A minibinder for a DUF5634 family protein from Paraliobacillus

The surface we are looking at is a set of strands and the loops beside them, with hydrophobic side chains across much of it and a few charged ones among them. It belongs to a DUF5634 family protein from Paraliobacillus, possibly one domain of it, and a 73-residue, three-helix minibinder covers it. Every structure and every change in binding here comes from computation, and none has been measured in the lab.

Here is the target: MKIRMRNQLIENLELSIPQLSNKYHFDSMTTYLAKGQADSLYIGYKITVNTRNYYVYLPFMSYSEEALIPLTPIWTLQSENYKGPSFRGFDHLDNCLDALDQSGKDNSINQAI

And here is the starting binder: SSAYTEEVLEFLTELLKRGGNSRADKARVARFMRRIIRFLKALKGSRRARRYRRELIRILARLAAELERELAA

Co-folded model of the target and the binder:
């Protein structure tokens, strides 16, 4: 595990958007950065599919102004719905995006995920 | 312990080595460990992403206390 430079991480995430957007045909995909409690940062993507918002991220903590430490290797897919957020964990970003893409194709699912 | 817990501990150990033996560097690392503990207690995400919380908190609290005792000596 290595310290991540904040600006470099965000820049790398941004550079991947055109390829990922073309691969998955998301309605929109932008970088996501949110502050949490205890000086935590959640960094990844905000994705819109069929007018619904999804967040895919890793948690970080600031070591300094520019340096971040990832505190878990597990990507979180956060889905927003009327009963509040739901959270799923994945080993890799691609797994998150595949799961999100499958959800968009299963618009009228009558079975549990 | 999990492989991920070991990676976090290896990072923190390397951080201590880079800080050298200065009293200020040790104090900074101890405070950073305490910040990680607070972060882990408030971590949002999937149950899987939060799996390591209890074990890692326990280990970090022990290591931070050890550094703090060294600083008090």
């Amino acid at each position: 595990m290595k310290i991540r430079m904040r600006n470099q991480l965000i820049e790398n995430l941004e550079l991947s958007i055109p390829q990922l957007s073309n691969k998955y045909h998301f309605d929109s995909m932008t970088t996501y950065l949110a502050k949490g409690q205890a000086d935590s940062l959640y960094i990844g993507y905000k994705i819109t599919v069929n007018t619904r918002n999804y967040y895919v991220y890793l948690p970080f903590m600031s070591y300094s102004e520019e340096a971040l430490i990832p505190l878990t290797p597990i990507w979180t897919l956060q889905s927003e719905n009327y009963k509040g957020p739901s959270f799923r964990g994945f080993d890799h970003l691609d797994n998150c995006l595949d799961a999100l893409d499958q959800s968009g194709k299963d618009n009228s699912i009558n079975q549990a995920i | 312990s999990s492989a991920y817990t070991e990676e976090v501990l290896e990072f923190l150990t390397e951080l201590l080595k880079r800080g050298g033996n200065s009293r200020a560097d040790k104090a900074r690392v101890a405070r950073f460990m305490r910040r990680i503990i607070r972060f882990l207690k408030a971590l949002k995400g999937s149950r899987r992403a939060r799996r390591y919380r209890r074990e890692l908190i326990r280990i970090l609290a022990r290591l931070a206390a050890e550094l703090e005792r060294e600083l008090a000596a």

Each variant carries mutations in the binder and is compared with the current lead, the best design up to that point. We begin with the starting binder in that role.

1. With R48A, the predicted affinity of the binder for the target falls. Arg48, on the binder's third helix, forms a salt bridge with target Asp91, whereas alanine only grazes target Ile74. Losing that charge pair is the likely cost, and we keep the arginine.

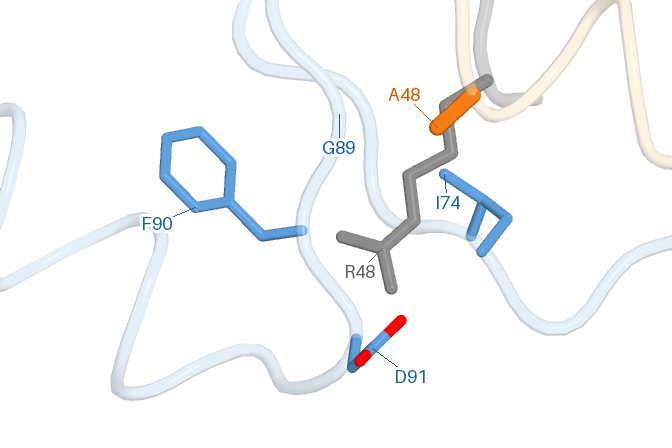
R48A beside target Ile74, Gly89, Phe90 and Asp91, with the old side chain in gray, the new one in orange and target residues in blue, as in all the close-ups. These views use one predicted model apiece and draw its polar contacts as dashes; the text follows the consensus of the predictions, so the two can differ.

2. Set against the current lead, the combination E7W, F11M, R35V and S46W is predicted to do far worse. In the lead, Glu7 rests on target Met1, Phe11 on target Ile3 and Ile69, and Ser46 on target Arg88, while Arg35 pairs with target Asp39. The variant has no reliable placement on the target, so we cannot tell which mutation is responsible.

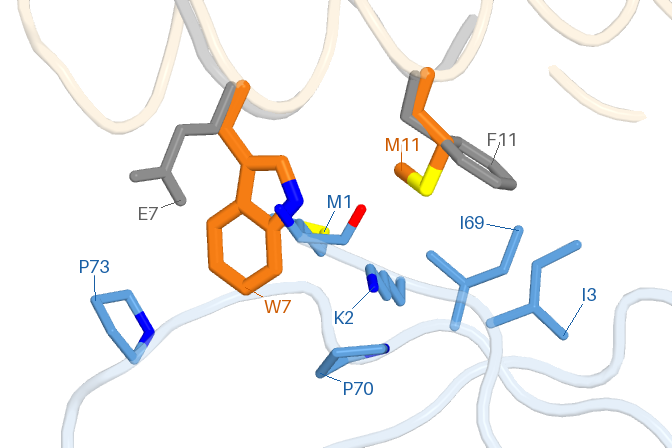
F11M and E7W, laid onto the earlier design's pose, near target Met1, Ile3 and Ile69.

3. What R35Y does, basically, is sharply reduce predicted binding. Arg35, on the binder's second helix, has three jobs: it pairs with target Asp39, lies against Met61 and hydrogen-bonds to the backbone of Ser62. With tyrosine, no convincing complex emerges. A stiff, neutral ring is presumably a poor substitute for a flexible, positive chain beside an aspartate.

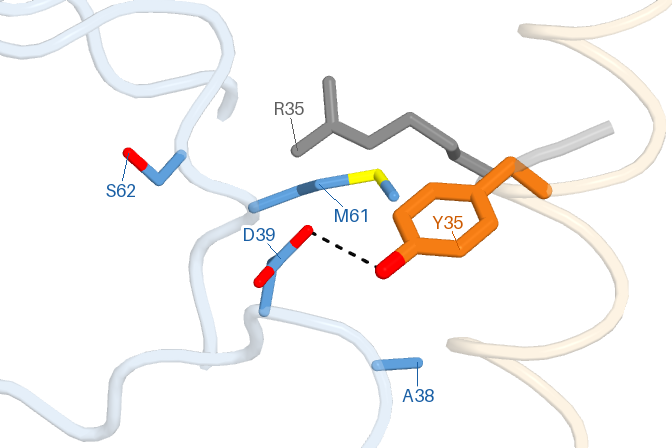
R35Y with target Ala38, Asp39, Met61 and Ser62.

4. With F32R, the modelled affinity drops. Phe32, also on the second helix, nestles among target Met61, Ser62, Tyr63 and Ile69. Arginine merely brushes Tyr63, and the binder's Arg35 and Phe39 lose contacts too. This largely hydrophobic patch seems to suit a ring better than a charge.

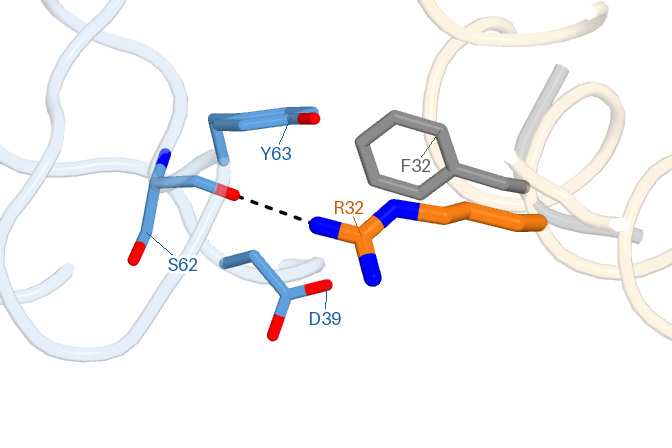
F32R, with the old binder laid onto the new pose, near target Asp39, Ser62 and Tyr63.

5. Next comes K44V, which is predicted to roughly match the current lead. Lys44, in a binder loop, lies against target Tyr42 and Tyr57 and hydrogen-bonds to Tyr42 through its backbone. Valine holds no lasting contact, so those interactions apparently contribute little. With no gain, the lysine stays.

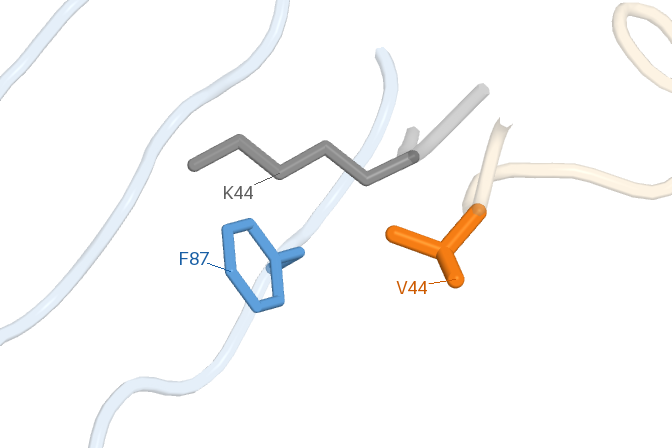
K44V, with the old binder laid onto the new pose, near target Phe87.

6. What F32A, R38K, F39M and R48E do together is weaken predicted binding. Ala32 gives up the phenylalanine's packing, while Lys38, like the arginine before it, only skims target Ala38. Met39 keeps target Met61 and Leu71 but trades Ser40 and Pro59 for Ala38 and Asp39. Glu48 loses the bridge to target Asp91 and hydrogen-bonds to the backbone of Gly89 instead. The losses at binder positions 32 and 48 echo earlier variants, but we cannot divide the blame.

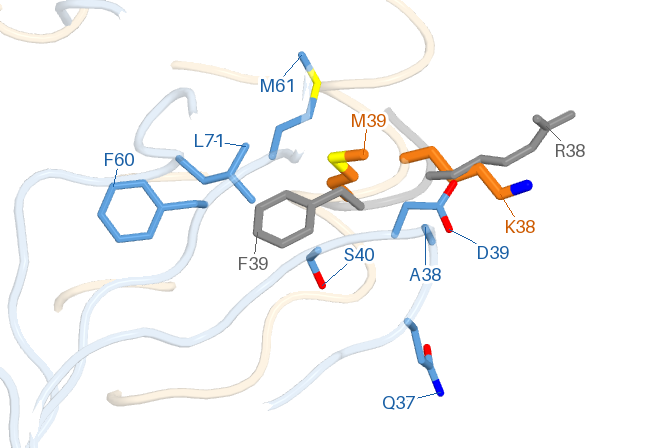
F39M and R38K among target Ala38, Asp39, Ser40, Met61 and Leu71.

7. With F11I, L15F, F32E and L43E, the computed affinity falls steeply. In the lead, these positions cover target Ile3, Ile69, Tyr63, Met61 and Pro59, and the variant finds no dependable pose. Putting two acids against mostly nonpolar surface is a plausible problem, although any of the four mutations could contribute.

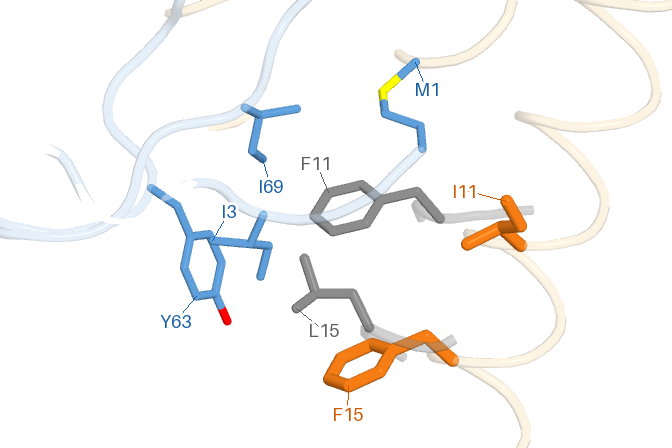
F11I and L15F, laid onto the earlier design's pose, near target Ile3, Tyr63 and Ile69.

8. Against the current lead, Y4H comes out about level in the prediction. Tyr4, on the binder's first helix, touches target Met1, Thr72 and Pro73. Histidine lies along target Pro70 through Pro73 and hydrogen-bonds to the backbone of Leu71 and Thr72, while binder Arg35 lets go of target Met61 and Ser62. The new hydrogen bonds bring no net gain, and we leave them behind.

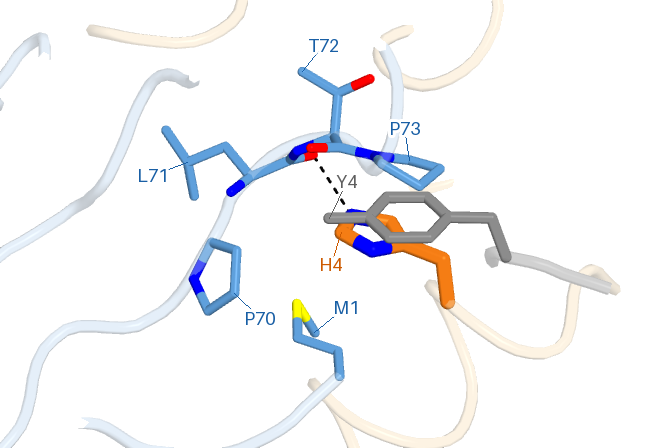
Y4H with target Met1, Pro70, Leu71, Thr72 and Pro73.

9. What G45A does is lower predicted binding. Gly45, in the binder's loop, hardly reaches target Thr76 and Phe87, and alanine has no stable contact. Binder Lys44 picks up target Phe87, and Arg35 loses target Met61. These small shifts do not really explain the result, and the glycine remains.

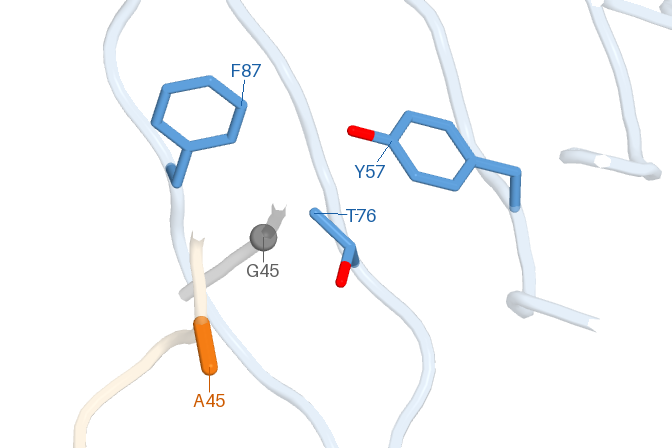
G45A near target Tyr57, Thr76 and Phe87.

10. With V8A, I36D, R48K and A49Y, the expected affinity plunges. In the lead, Val8 and Ala49 have little or no target contact, Ile36 sits on target Met61, and Arg48 pairs with target Asp91. The variant cannot be placed with confidence. Burying an aspartate against methionine would be costly, but that mutation is not tested alone.

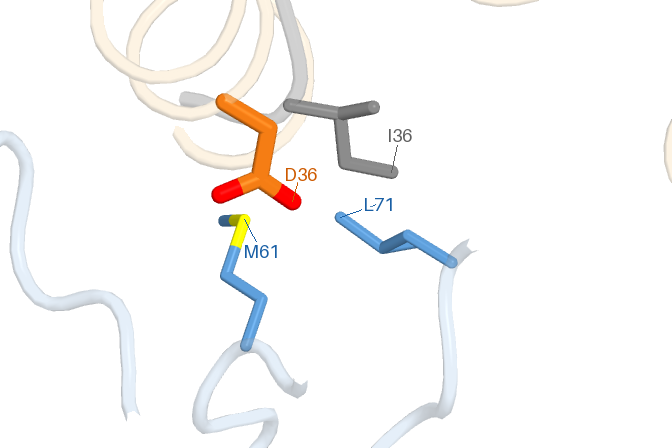
I36D, laid onto the earlier design's pose, beside target Met61 and Leu71.

11. F39Y is predicted to outperform the current lead. Phe39, on the binder's second helix, lies against target Ser40, Pro59, Met61 and Leu71. Tyrosine slips off Met61 but keeps the others and reaches Gln37 and Ala38. Its ring preserves hydrophobic packing, and its hydroxyl probably suits the patch's polar rim. This variant becomes the current lead.

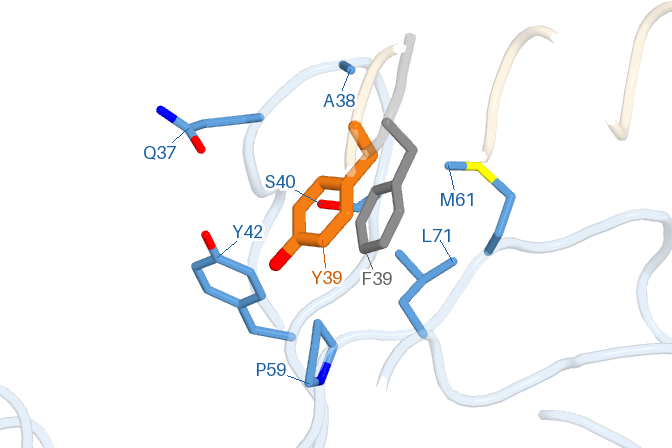
F39Y among target Gln37, Ala38, Ser40, Pro59, Met61 and Leu71.

12. What L43Q does, basically, is boost predicted binding. In the new lead, the loop residue Leu43 scarcely meets target Gln37. Glutamine hydrogen-bonds to it, so the gain may come from giving a polar neighbour a polar partner. We carry L43Q forward.

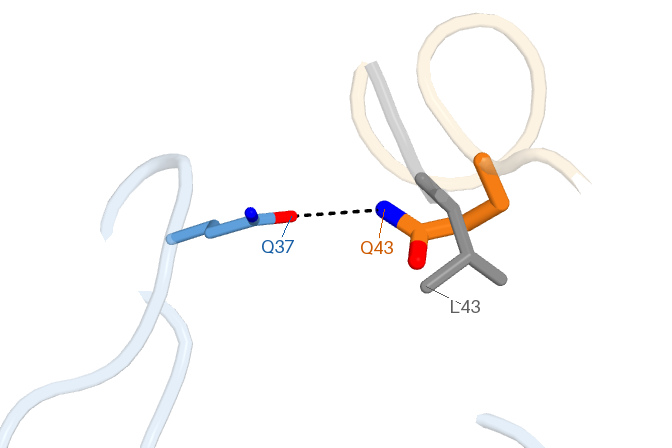
L43Q beside target Gln37.

13. With L15F, the predicted affinity falls a long way. Leucine and phenylalanine both rest on target Tyr63, but elsewhere on the first helix, binder Phe11 loses target Leu68, and Glu14 and Arg18 lose target Ile3. New contacts with target Leu71, Ile74 and Asp91 do not compensate. The bigger ring may be nudging this helix out of place, so we keep leucine.

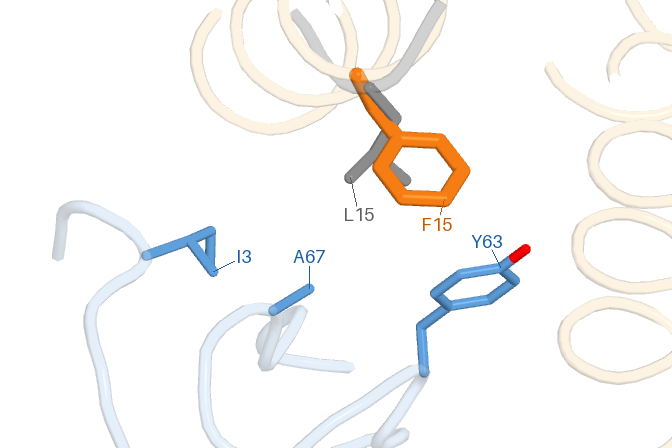
L15F with target Ile3, Tyr63 and Ala67.

14. Compared with the current lead, Y4F is predicted to bind better. In this lead, Tyr4 hydrogen-bonds to the backbone of target Pro70, Leu71 and Thr72. Phenylalanine gives up those bonds but still lies along Pro70 through Pro73, and binder Ala49 and Tyr52 gain contact with target Ile74. As the histidine variant also suggests, ring packing seems to matter more here than hydrogen bonding. Y4F joins the lead.

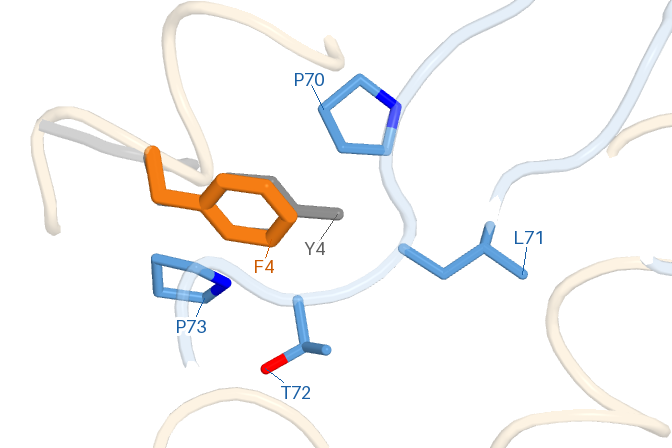
Y4F against target Pro70, Leu71, Thr72 and Pro73.

15. What R35K does is leave predicted binding about where it was. By now Arg35 touches target Met61 and the backbone of Ser62, without its earlier salt bridge. Lysine keeps Met61 and swaps the backbone bond for a bridge to target Asp39, while binder Ala49 loses target Ile74. Either flexible, positive side chain appears to serve, and the lead is unchanged.

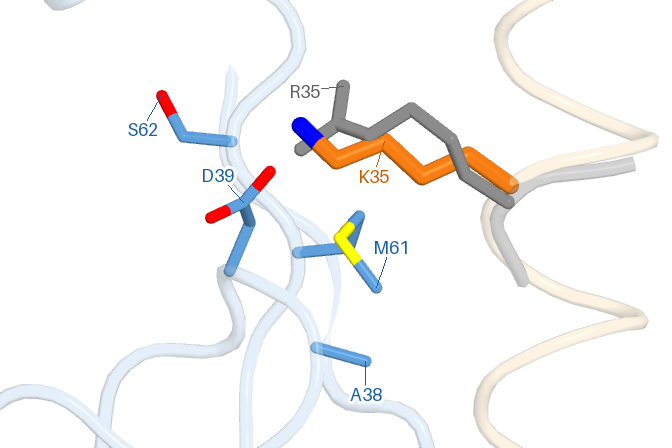
R35K with target Ala38, Asp39, Met61 and Ser62.

16. With F4H, D25H, Y39H and A49I, the modelled affinity drops heavily. His4 and Ile49 keep their predecessors' contacts, and position 25 still just grazes target Tyr63. His39, though, retains only target Met61, losing Gln37, Ala38, Ser40, Pro59 and Leu71. That is the most visible damage, but other contacts shift too, and with four mutations it is only a suspect.

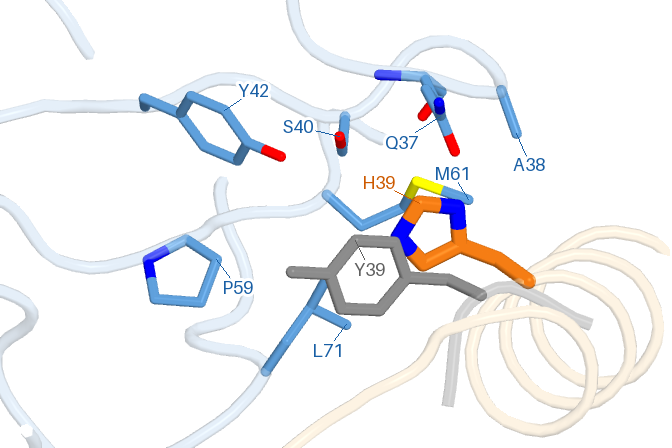
Y39H among target Gln37, Ala38, Ser40, Pro59, Met61 and Leu71.

17. V29I is predicted to stand about even with the current lead. On the binder's second helix, valine and isoleucine both lean on target Tyr63, and binder Ala49 loses target Ile74 in the variant. The extra carbon finds no new partner, and valine stays.

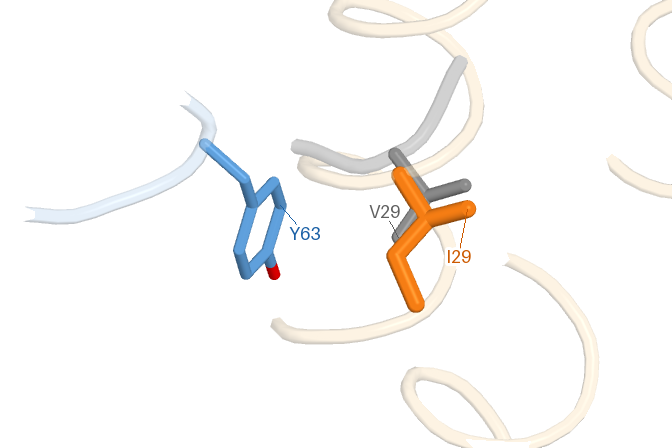
V29I beside target Tyr63.

18. What F11Q, R35K, G45T and A61E do together is strengthen predicted binding. Gln11 keeps target Ile3 but gives up Ala67, Leu68 and Ile69, while binder Leu12 takes up Ile69 and Leu15 reaches Ile3. Lys35 bridges to target Asp39, Thr45 lightly touches target Phe87, and Glu61 has no lasting contact. Binder Tyr39 also gains a hydrogen bond to target Tyr42. R35K alone made little difference and the others are not isolated, so the credit goes to the set, and we keep all four.

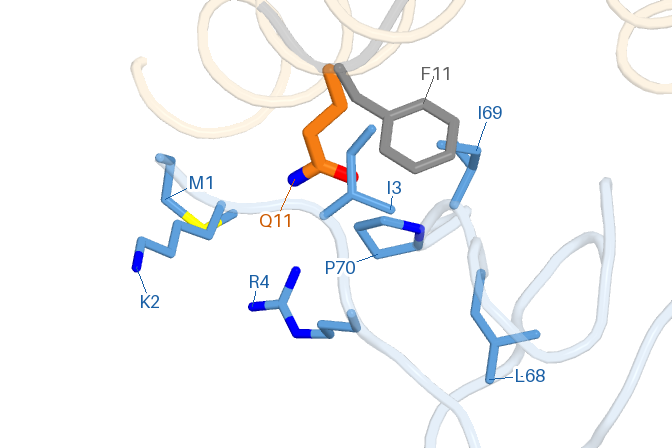
F11Q near target Ile3, Leu68 and Ile69.

That last variant is the best overall. It carries Y4F, F11Q, R35K, F39Y, L43Q, G45T and A61E, has a confidently modelled interface, and is predicted to bind far better than the starting design.

Here is its sequence: SSAFTEEVLEQLTELLKRGGNSRADKARVARFMRKIIRYLKAQKTSRRARRYRRELIRILERLAAELERELAA

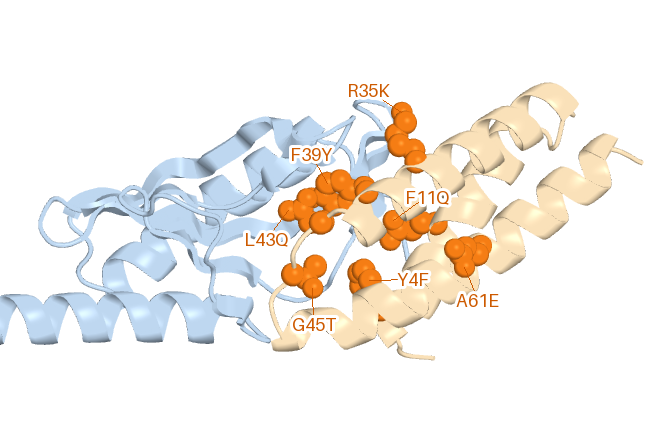
The whole final complex, with the target in pale blue, the binder in pale orange and the side chains that differ from the start as orange spheres.

So what does this target want from a binder? The predictions favor hydrophobic cover over target Met61, Tyr63, Ile69 and Leu71, supplied by binder Phe32, Ile36 and Tyr39, with Leu12 and Leu15 alongside. They prefer tyrosine to phenylalanine at binder position 39, near the polar rim, and the reverse at position 4, along target Pro70 through Pro73.

Around that core, they favor arginine at binder position 48 for target Asp91, and lysine or arginine at position 35 near Asp39. Glutamine does better than leucine at position 43, although its hydrogen bond to target Gln37 is not a steady feature of the final model. Binder positions 29 and 44 tolerate the swaps tried, and position 11 can do without its ring, at least alongside the other final mutations.

The predictions argue against arginine at binder position 32, tyrosine at 35, phenylalanine at 15, and alanine at 45 or 48. Acids facing the hydrophobic patch and histidine at position 39 also look risky, though that evidence comes only from combined mutations.